# Mutating a minibinder against a Roadblock/LAMTOR2 protein

Our target is a Roadblock/LAMTOR2 domain-containing protein from a Candidatus Lokiarchaeota archaeon.

Target sequence: MSKAEIEPKLAGIMSEIAEVEGIVAFDPKGDVISGQTIGGDDVQKIAKTASDLLPRLTLLGSSIQKGSPREVTIGLTKGYAIIVFGTKYSIMCFVGEDAKTQLGLLSRQIKEIAN

Starting binder: NVSFAEIAGDDPRASGILKENKKLAYEIYHEVFERAEREGLGLSSREIFRLALEELERRLAAA

The predicted pose of the binder on its target:
């Protein structure tokens, strides 16, 4: 799936879910395919940092005999992040503190794009 | 990578407008995107986002 196909789908999430502050699609190397943010976020650094979690999450999944990671949700002091590790590419999004009730919807929509 | 944030750059007025009108901005993006596809305009992502930002500013100025 090319950048041209992914970009409008990420824009759809941005328009449909008010609480989303940023959403970044990246390949297995951690290189940005498309990133949409409302601030001056460094999307390439975000993508690389999120991608670097995968080896550790893989070790964790193996250690508890549950297989490979599909998704991680991170509670942070000022909000939440969701990373979906899709079959072709991964998507990370981040939201503010008040978006806790949207995490389930967001996870489902991101999985549809990433898989 | 191209996004509204990149098009706005360091312009605090454009950035403020985007933060306050995120939903409408991306709705206009889709309007421009779909028109460009329907009419075969061959617009780049940058052109689509720039046109969408300009239209957002026009609608807000008219309100």
């Amino acid at each position: 799936m090319s950048k041209a196909e992914i970009e409008p789908k990420l824009a759809g999430i941005m328009s449909e879910i008010a609480e989303v502050e940023g959403i970044v699609a990246f390949d297995p190397k951690g290189d940005v395919i498309s990133g949409q943010t409302i601030g001056g976020d460094d999307v390439q650094k975000i993508a690389k940092t999120a991608s670097d979690l995968l080896p550790r999450l893989t070790l964790l999944g193996s250690s508890i005999q549950k297989g490979s990671p599909r998704e991680v949700t991170i509670g942070l002091t000022k909000g939440y992040a969701i990373i979906v590790f899709g079959t072709k590419y991964s998507i990370m999004c981040f939201v503010g503190e008040d978006a806790k009730t949207q995490l389930g919807l967001l996870s489902r929509q991101i999985k549809e794009i990433a898989n | 990578n191209v996004s509204f944030a990149e098009i706005a750059g360091d312009d605090p007025r454009a950035s403020g407008i985007l933060k306050e009108n995120k939903k409408l901005a991306y709705e206009i993006y889709h309007e421009v995107f779909e028109r460009a596809e329907r009419e075969g305009l061959g617009l780049s992502s940058r052109e689509i986002f720039r046109l969408a930002l300009e239209e957002l500013e026009r609608r807000l100025a008219a309100a």

Every structure and binding outcome here is computed, and nothing has been measured.

## Round 1: A5G + S45A

We begin with the starting binder as our reference. Its A5, in helix 1, grazes target T37, I38 and G39, while S45, in helix 3, hydrogen-bonds to target E7. The binder bearing A5G + S45A is predicted to underperform the reference by far, so we drop it. G5 gains a backbone hydrogen bond to target T37, but A45 has no hydroxyl to offer E7. That loss may matter, as may glycine's tendency to loosen helices.

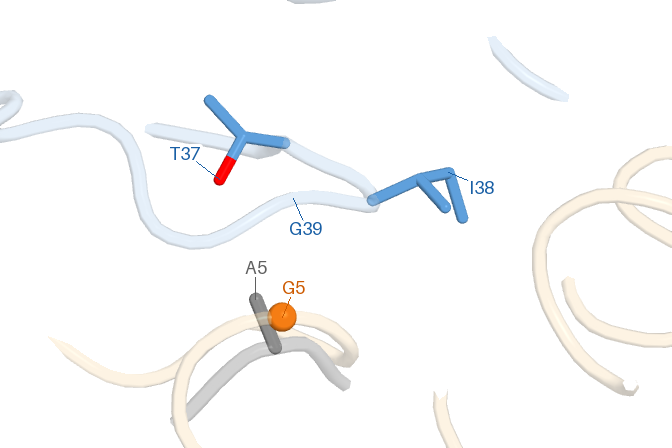
A5G beside target T37, I38 and G39, with the old side chain gray, the new one orange and the target blue. Here and below, any dashes link polar atoms that lie close in one sampled model; some don't hold up in repeat predictions, and the text doesn't count them.

## Round 2: K23R + E27H

In binder helix 2, K23 hydrogen-bonds to the backbone of target S15, which E27 only brushes. If the binder takes on K23R + E27H, its predicted engagement is enhanced, making this our new reference. R23 hydrogen-bonds to the backbones of target S15 and E16 and rests against S15 and A18, while H27 stays peripheral. Arginine's broader reach may help, though the mutations are not separated.

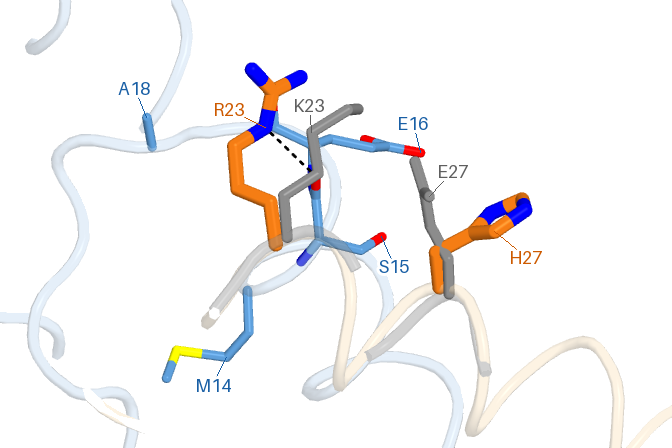
K23R + E27H near target S15, E16 and A18.

## Round 3: F33A + F49D

Binder F33, in helix 2, lies against target P8, and F49 in helix 3 against target E7 and Q36. Note on F33A + F49D: predicted binding falls sharply, and the reference stands. No reliable pose emerges. Removing both rings and putting a negative charge near E7 are plausible causes.

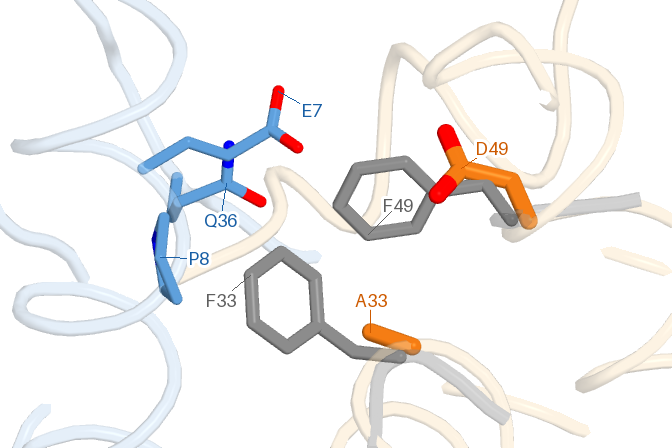
F33A + F49D, overlaid on the earlier pose, with target E7, P8 and Q36.

## Round 4: K22W + R23S + H30L

Binder K22 hydrogen-bonds to the backbones of target M14, I17 and V20, and R23 to those of S15 and E16. H30 both covers and hydrogen-bonds to the target helix around P8 and G12. In the K22W + R23S + H30L variant, predicted recognition improves, and we carry all three forward.

W22 hydrogen-bonds to the backbones of target A18 and V20 and leans on I38. L30 covers target P8 and A11, while S23 makes only slight contact. Nonpolar side chains may suit these nonpolar patches well enough to offset the lost hydrogen bonds, but we cannot credit any single mutation.

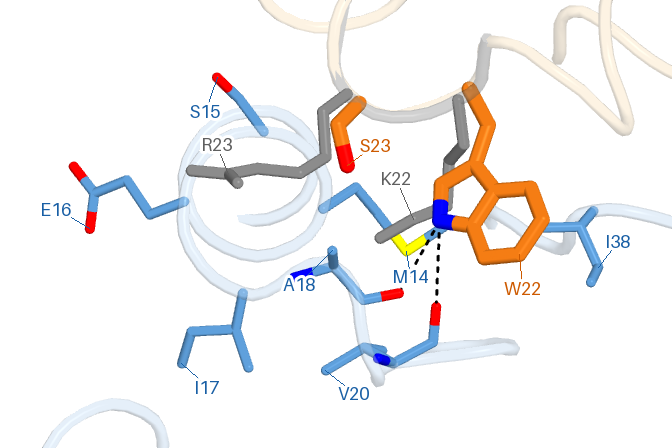
K22W + R23S near target M14, S15, A18, V20 and I38.

## Round 5: L30W + F49L

Binder L30 sits on target P8 and A11, and F49 now rests on E7. When we examine L30W + F49L, predicted binding is greatly diminished, so neither stays. The binder cannot be placed confidently. Tryptophan may crowd the target helix, or leucine may leave a gap.

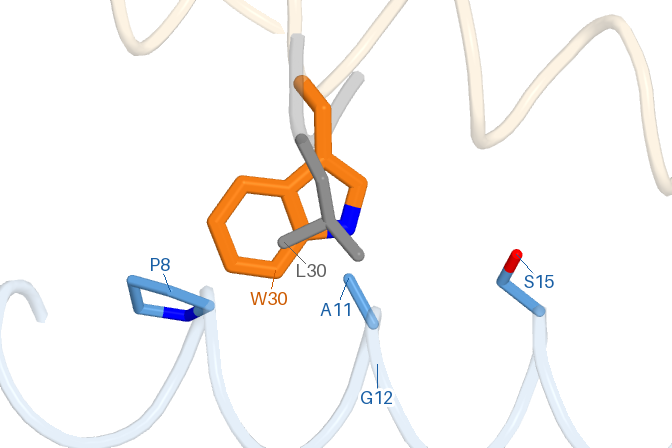
L30W beside target P8, A11 and G12.

## Round 6: Y26F + H27R + S45E

Binder Y26, in helix 2, nestles against target A11, M14, S15 and Q36, hydrogen-bonding to Q36. H27 skims target S15, and S45 bonds to E7. The binder bearing Y26F + H27R + S45E is predicted to fall far below the reference, which we keep.

F26 retains the packing without the hydrogen bond, and R27 remains marginal. E45 forms a salt bridge with target K3 but sits near the like-charged E7, which also loses its bond to binder Y29. Repulsion and lost hydrogen bonds probably outweigh the bridge.

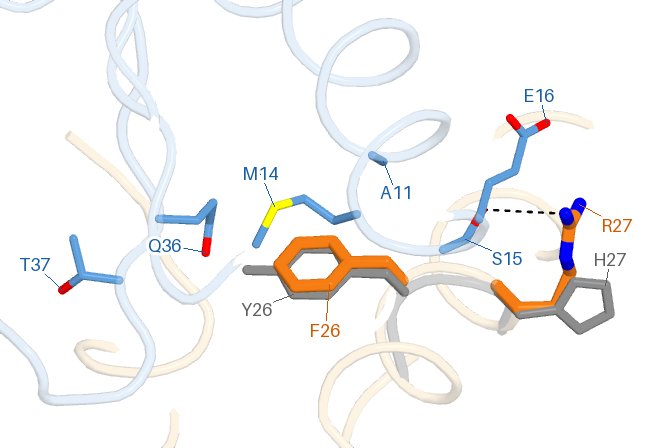
Y26F + H27R near target A11, M14, S15 and Q36.

## Round 7: Y29G + L30A + S45T

Binder Y29, in helix 2, lies across target E7, P8 and A11. Like S45, it hydrogen-bonds to E7, and L30 packs alongside it. With Y29G + L30A + S45T, engagement will likely be severely impaired, so we discard them. There is no dependable pose, perhaps because glycine and alanine strip away so much contact surface.

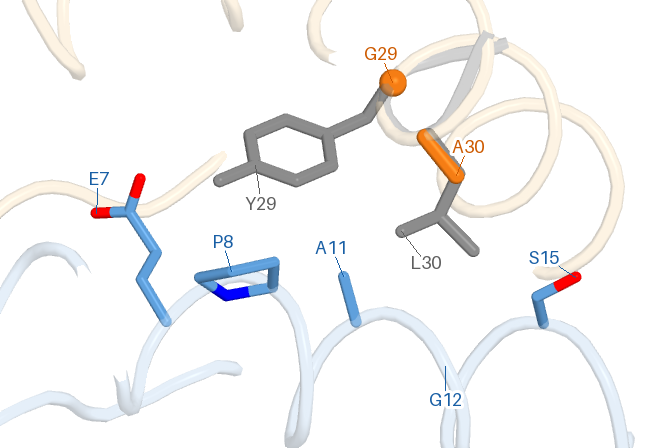
Y29G + L30A, overlaid on the earlier pose, with target E7, P8 and A11.

## Round 8: A5S + H27S + F33V

Binder A5 lightly touches target T37 and G39, H27 brushes S15, and F33 covers P8. Note on A5S + H27S + F33V: computed binding goes down steeply, leaving the reference in place. The pose is uncertain. Valine may be too short to reach P8, and all three replacements are relatively poor helix formers.

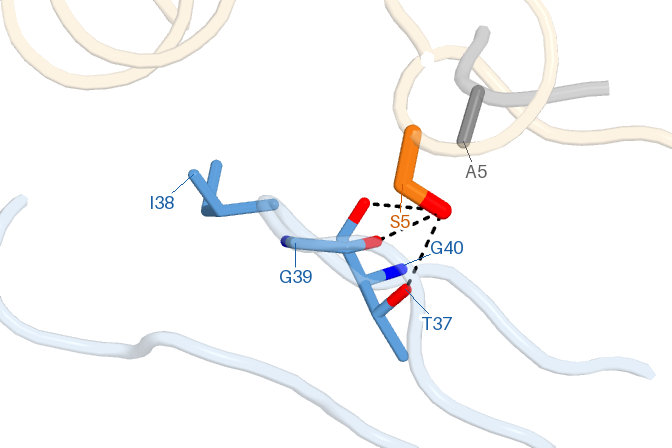
A5S near target T37, I38 and G39.

## Round 9: Y26L + Y29F

Both binder tyrosines pack against the target helix, with Y26 hydrogen-bonding to target Q36 and Y29 to E7. In the Y26L + Y29F variant, predicted recognition is much poorer, and we keep the tyrosines. No convincing pose appears. Neither replacement has a hydroxyl, which could explain the decline.

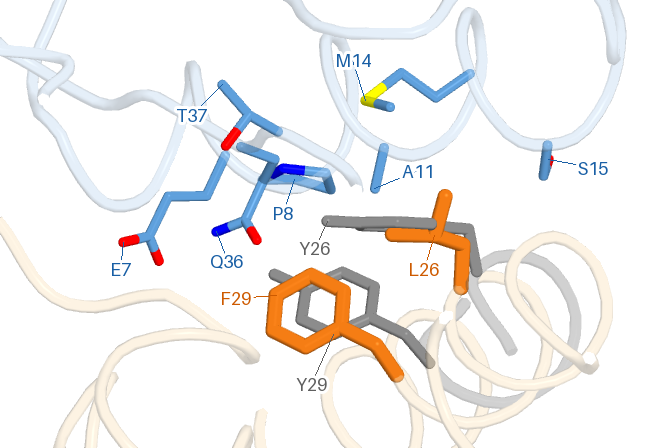
Y26L + Y29F near target E7, A11, M14 and Q36.

## Round 10: Y29F + F33M

Binder Y29 bonds to target E7, covers A11 and shares P8 with F33. Here we examine Y29F + F33M, which markedly diminishes predicted binding and is set aside. M33 still reaches target P8, but F29 holds on to A11 alone. The hydroxyl may therefore position the whole ring, although methionine could share the blame.

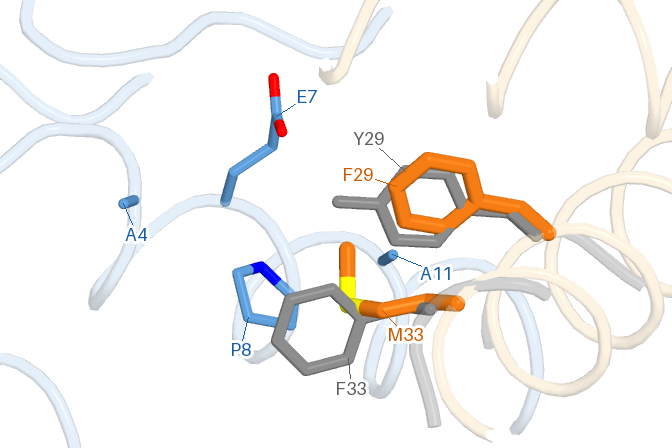
Y29F + F33M near target E7, P8 and A11.

## Round 11: N1R + Y26F + F33A

At the binder's N-terminus, N1 hydrogen-bonds to the backbone of target G35, in a strand. Y26 bonds to target Q36, and F33 covers P8. The binder bearing N1R + Y26F + F33A is predicted to trail the reference badly and goes no further. R1 merely grazes target K3, F26 lacks the hydrogen bond, and A33 makes no lasting contact. A new backbone bond from binder F4 to target Q36 apparently cannot compensate.

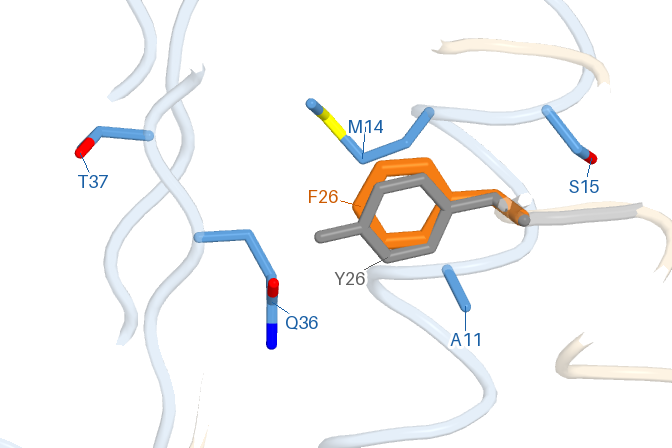
Y26F among target A11, M14, S15 and Q36.

## Round 12: N1Q + F49W

Binder N1 bonds to target G35, and F49 leans on E7. If the binder takes on N1Q + F49W, its engagement will likely be heavily impaired, so the reference holds. With no trustworthy pose, contacts cannot tell us why, though both replacements are larger and may fit poorly.

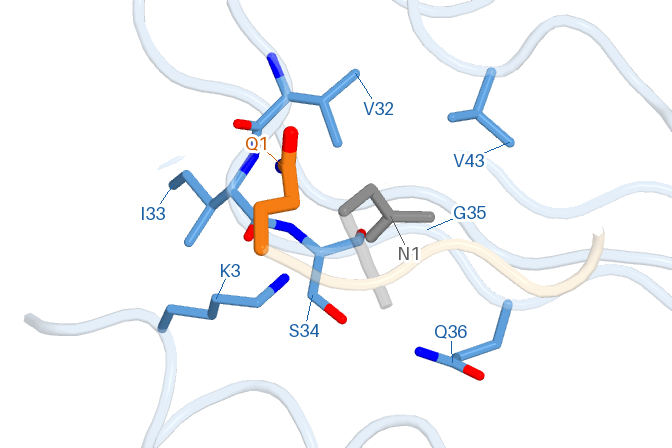
N1Q, overlaid on the earlier pose, with target V32, G35 and V43.

## Round 13: Y26F + H27E + L30D

Binder Y26 bonds to target Q36, H27 skims S15, and L30 covers P8 and A11. Note on Y26F + H27E + L30D: predicted binding drops a long way, and we reject the set. The placement is unreliable. Besides the missing hydroxyl, burying aspartate against proline and alanine would probably be costly.

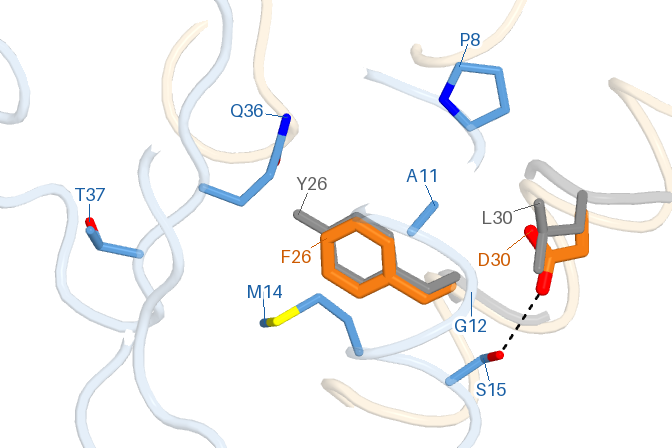
Y26F + L30D near target P8, A11, M14 and Q36.

## Round 14: F4Y + K19E + H27Y

Binder F4, in helix 1, just brushes target Q36, as H27 does S15, while K19 in helix 2 has no stable contact. In the F4Y + K19E + H27Y variant, predicted recognition is far poorer, so nothing carries forward. No credible pose emerges, and such slight original contacts do not explain the loss.

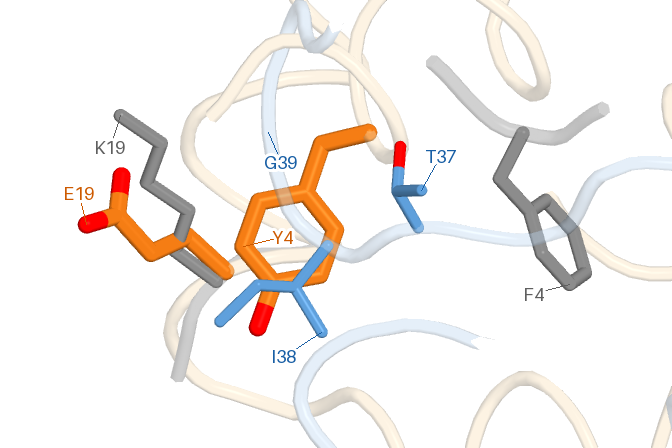
F4Y + K19E, overlaid on the earlier pose, with target T37, I38 and G39.

## Round 15: N1M + W22K + Y26F

Binder N1 hydrogen-bonds to target G35, W22 to the A18 and V20 backbones, and Y26 to Q36. On examining N1M + W22K + Y26F, we find predicted binding strongly diminished and retain the reference. K22 recovers its original contacts, while M1 and F26 keep their packing but lose their hydrogen bonds. Every Y26F variant so far fares badly, suggesting the hydroxyl matters, though other mutations always accompany it.

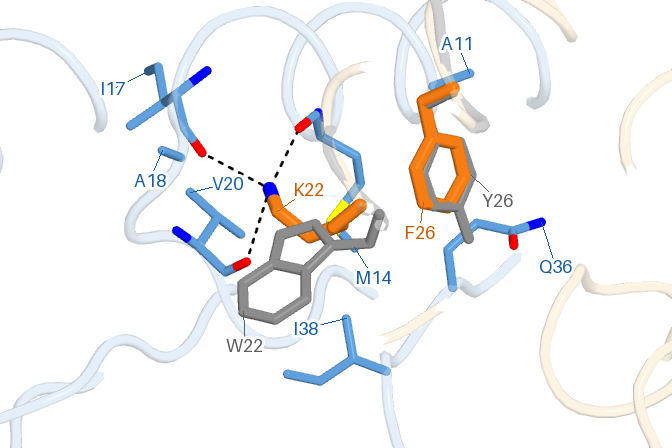
W22K + Y26F near target M14, A18, V20, Q36 and I38.

## Round 16: N1D + S23A + F49E

Binder N1 bonds to target G35, S23 lightly touches M14, S15 and A18, and F49 rests on E7. The binder bearing N1D + S23A + F49E is predicted to perform far below the reference and is dropped. Its pose is unresolved. Glutamate in place of the ring may repel target E7.

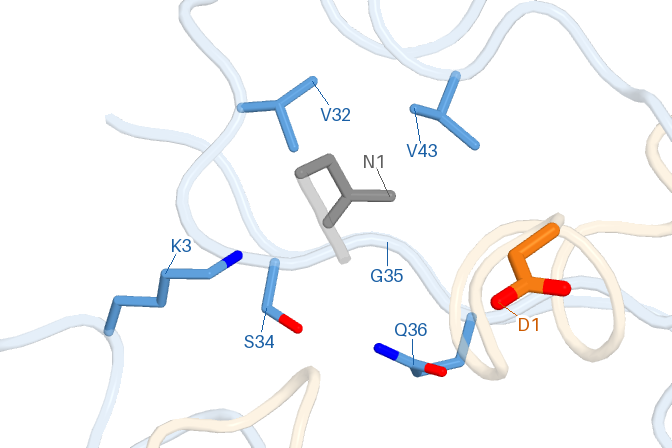
N1D, overlaid on the earlier pose, with target K3, G35 and Q36.

## What this target wants

The best design comes from round 4. It differs from the start by K22W + K23S + E27H + H30L and is predicted to bind better, with a confidently modelled interface.

Final binder: NVSFAEIAGDDPRASGILKENWSLAYHIYLEVFERAEREGLGLSSREIFRLALEELERRLAAA

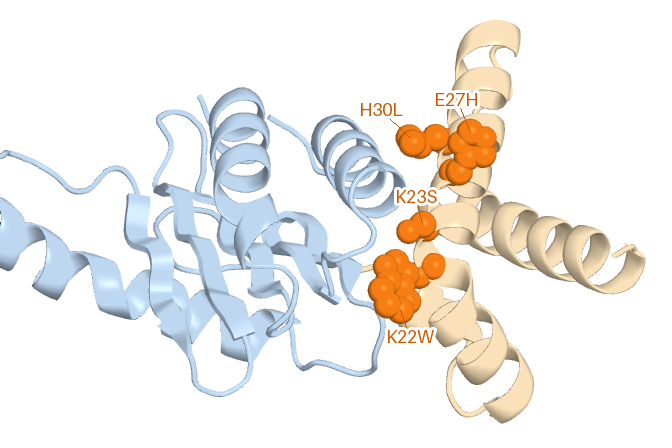
The final complex, with the target pale blue, the binder pale orange and side chains that differ from the start as orange spheres.

Since mutations always came in groups, preferences at single positions are inferences. The predictions favor a binder helix carrying tyrosines at 26 and 29, whose rings cover the target helix while their hydroxyls reach target Q36 and E7. Around them, they favor tryptophan at 22 against target I38, a medium-sized nonpolar residue such as leucine at 30 over P8 and A11, and phenylalanine at 33 on P8.

Target E7 appears best served by a small hydroxyl side chain at binder position 45 and phenylalanine at 49. At the target strand, the predictions favor binder N1 bonding to G35, with the backbone of V2 bonding to Q36.

They argue against removing the tyrosine hydroxyls, shrinking the aromatic side chains, placing acids near target E7, and putting charge or great bulk over P8 and A11.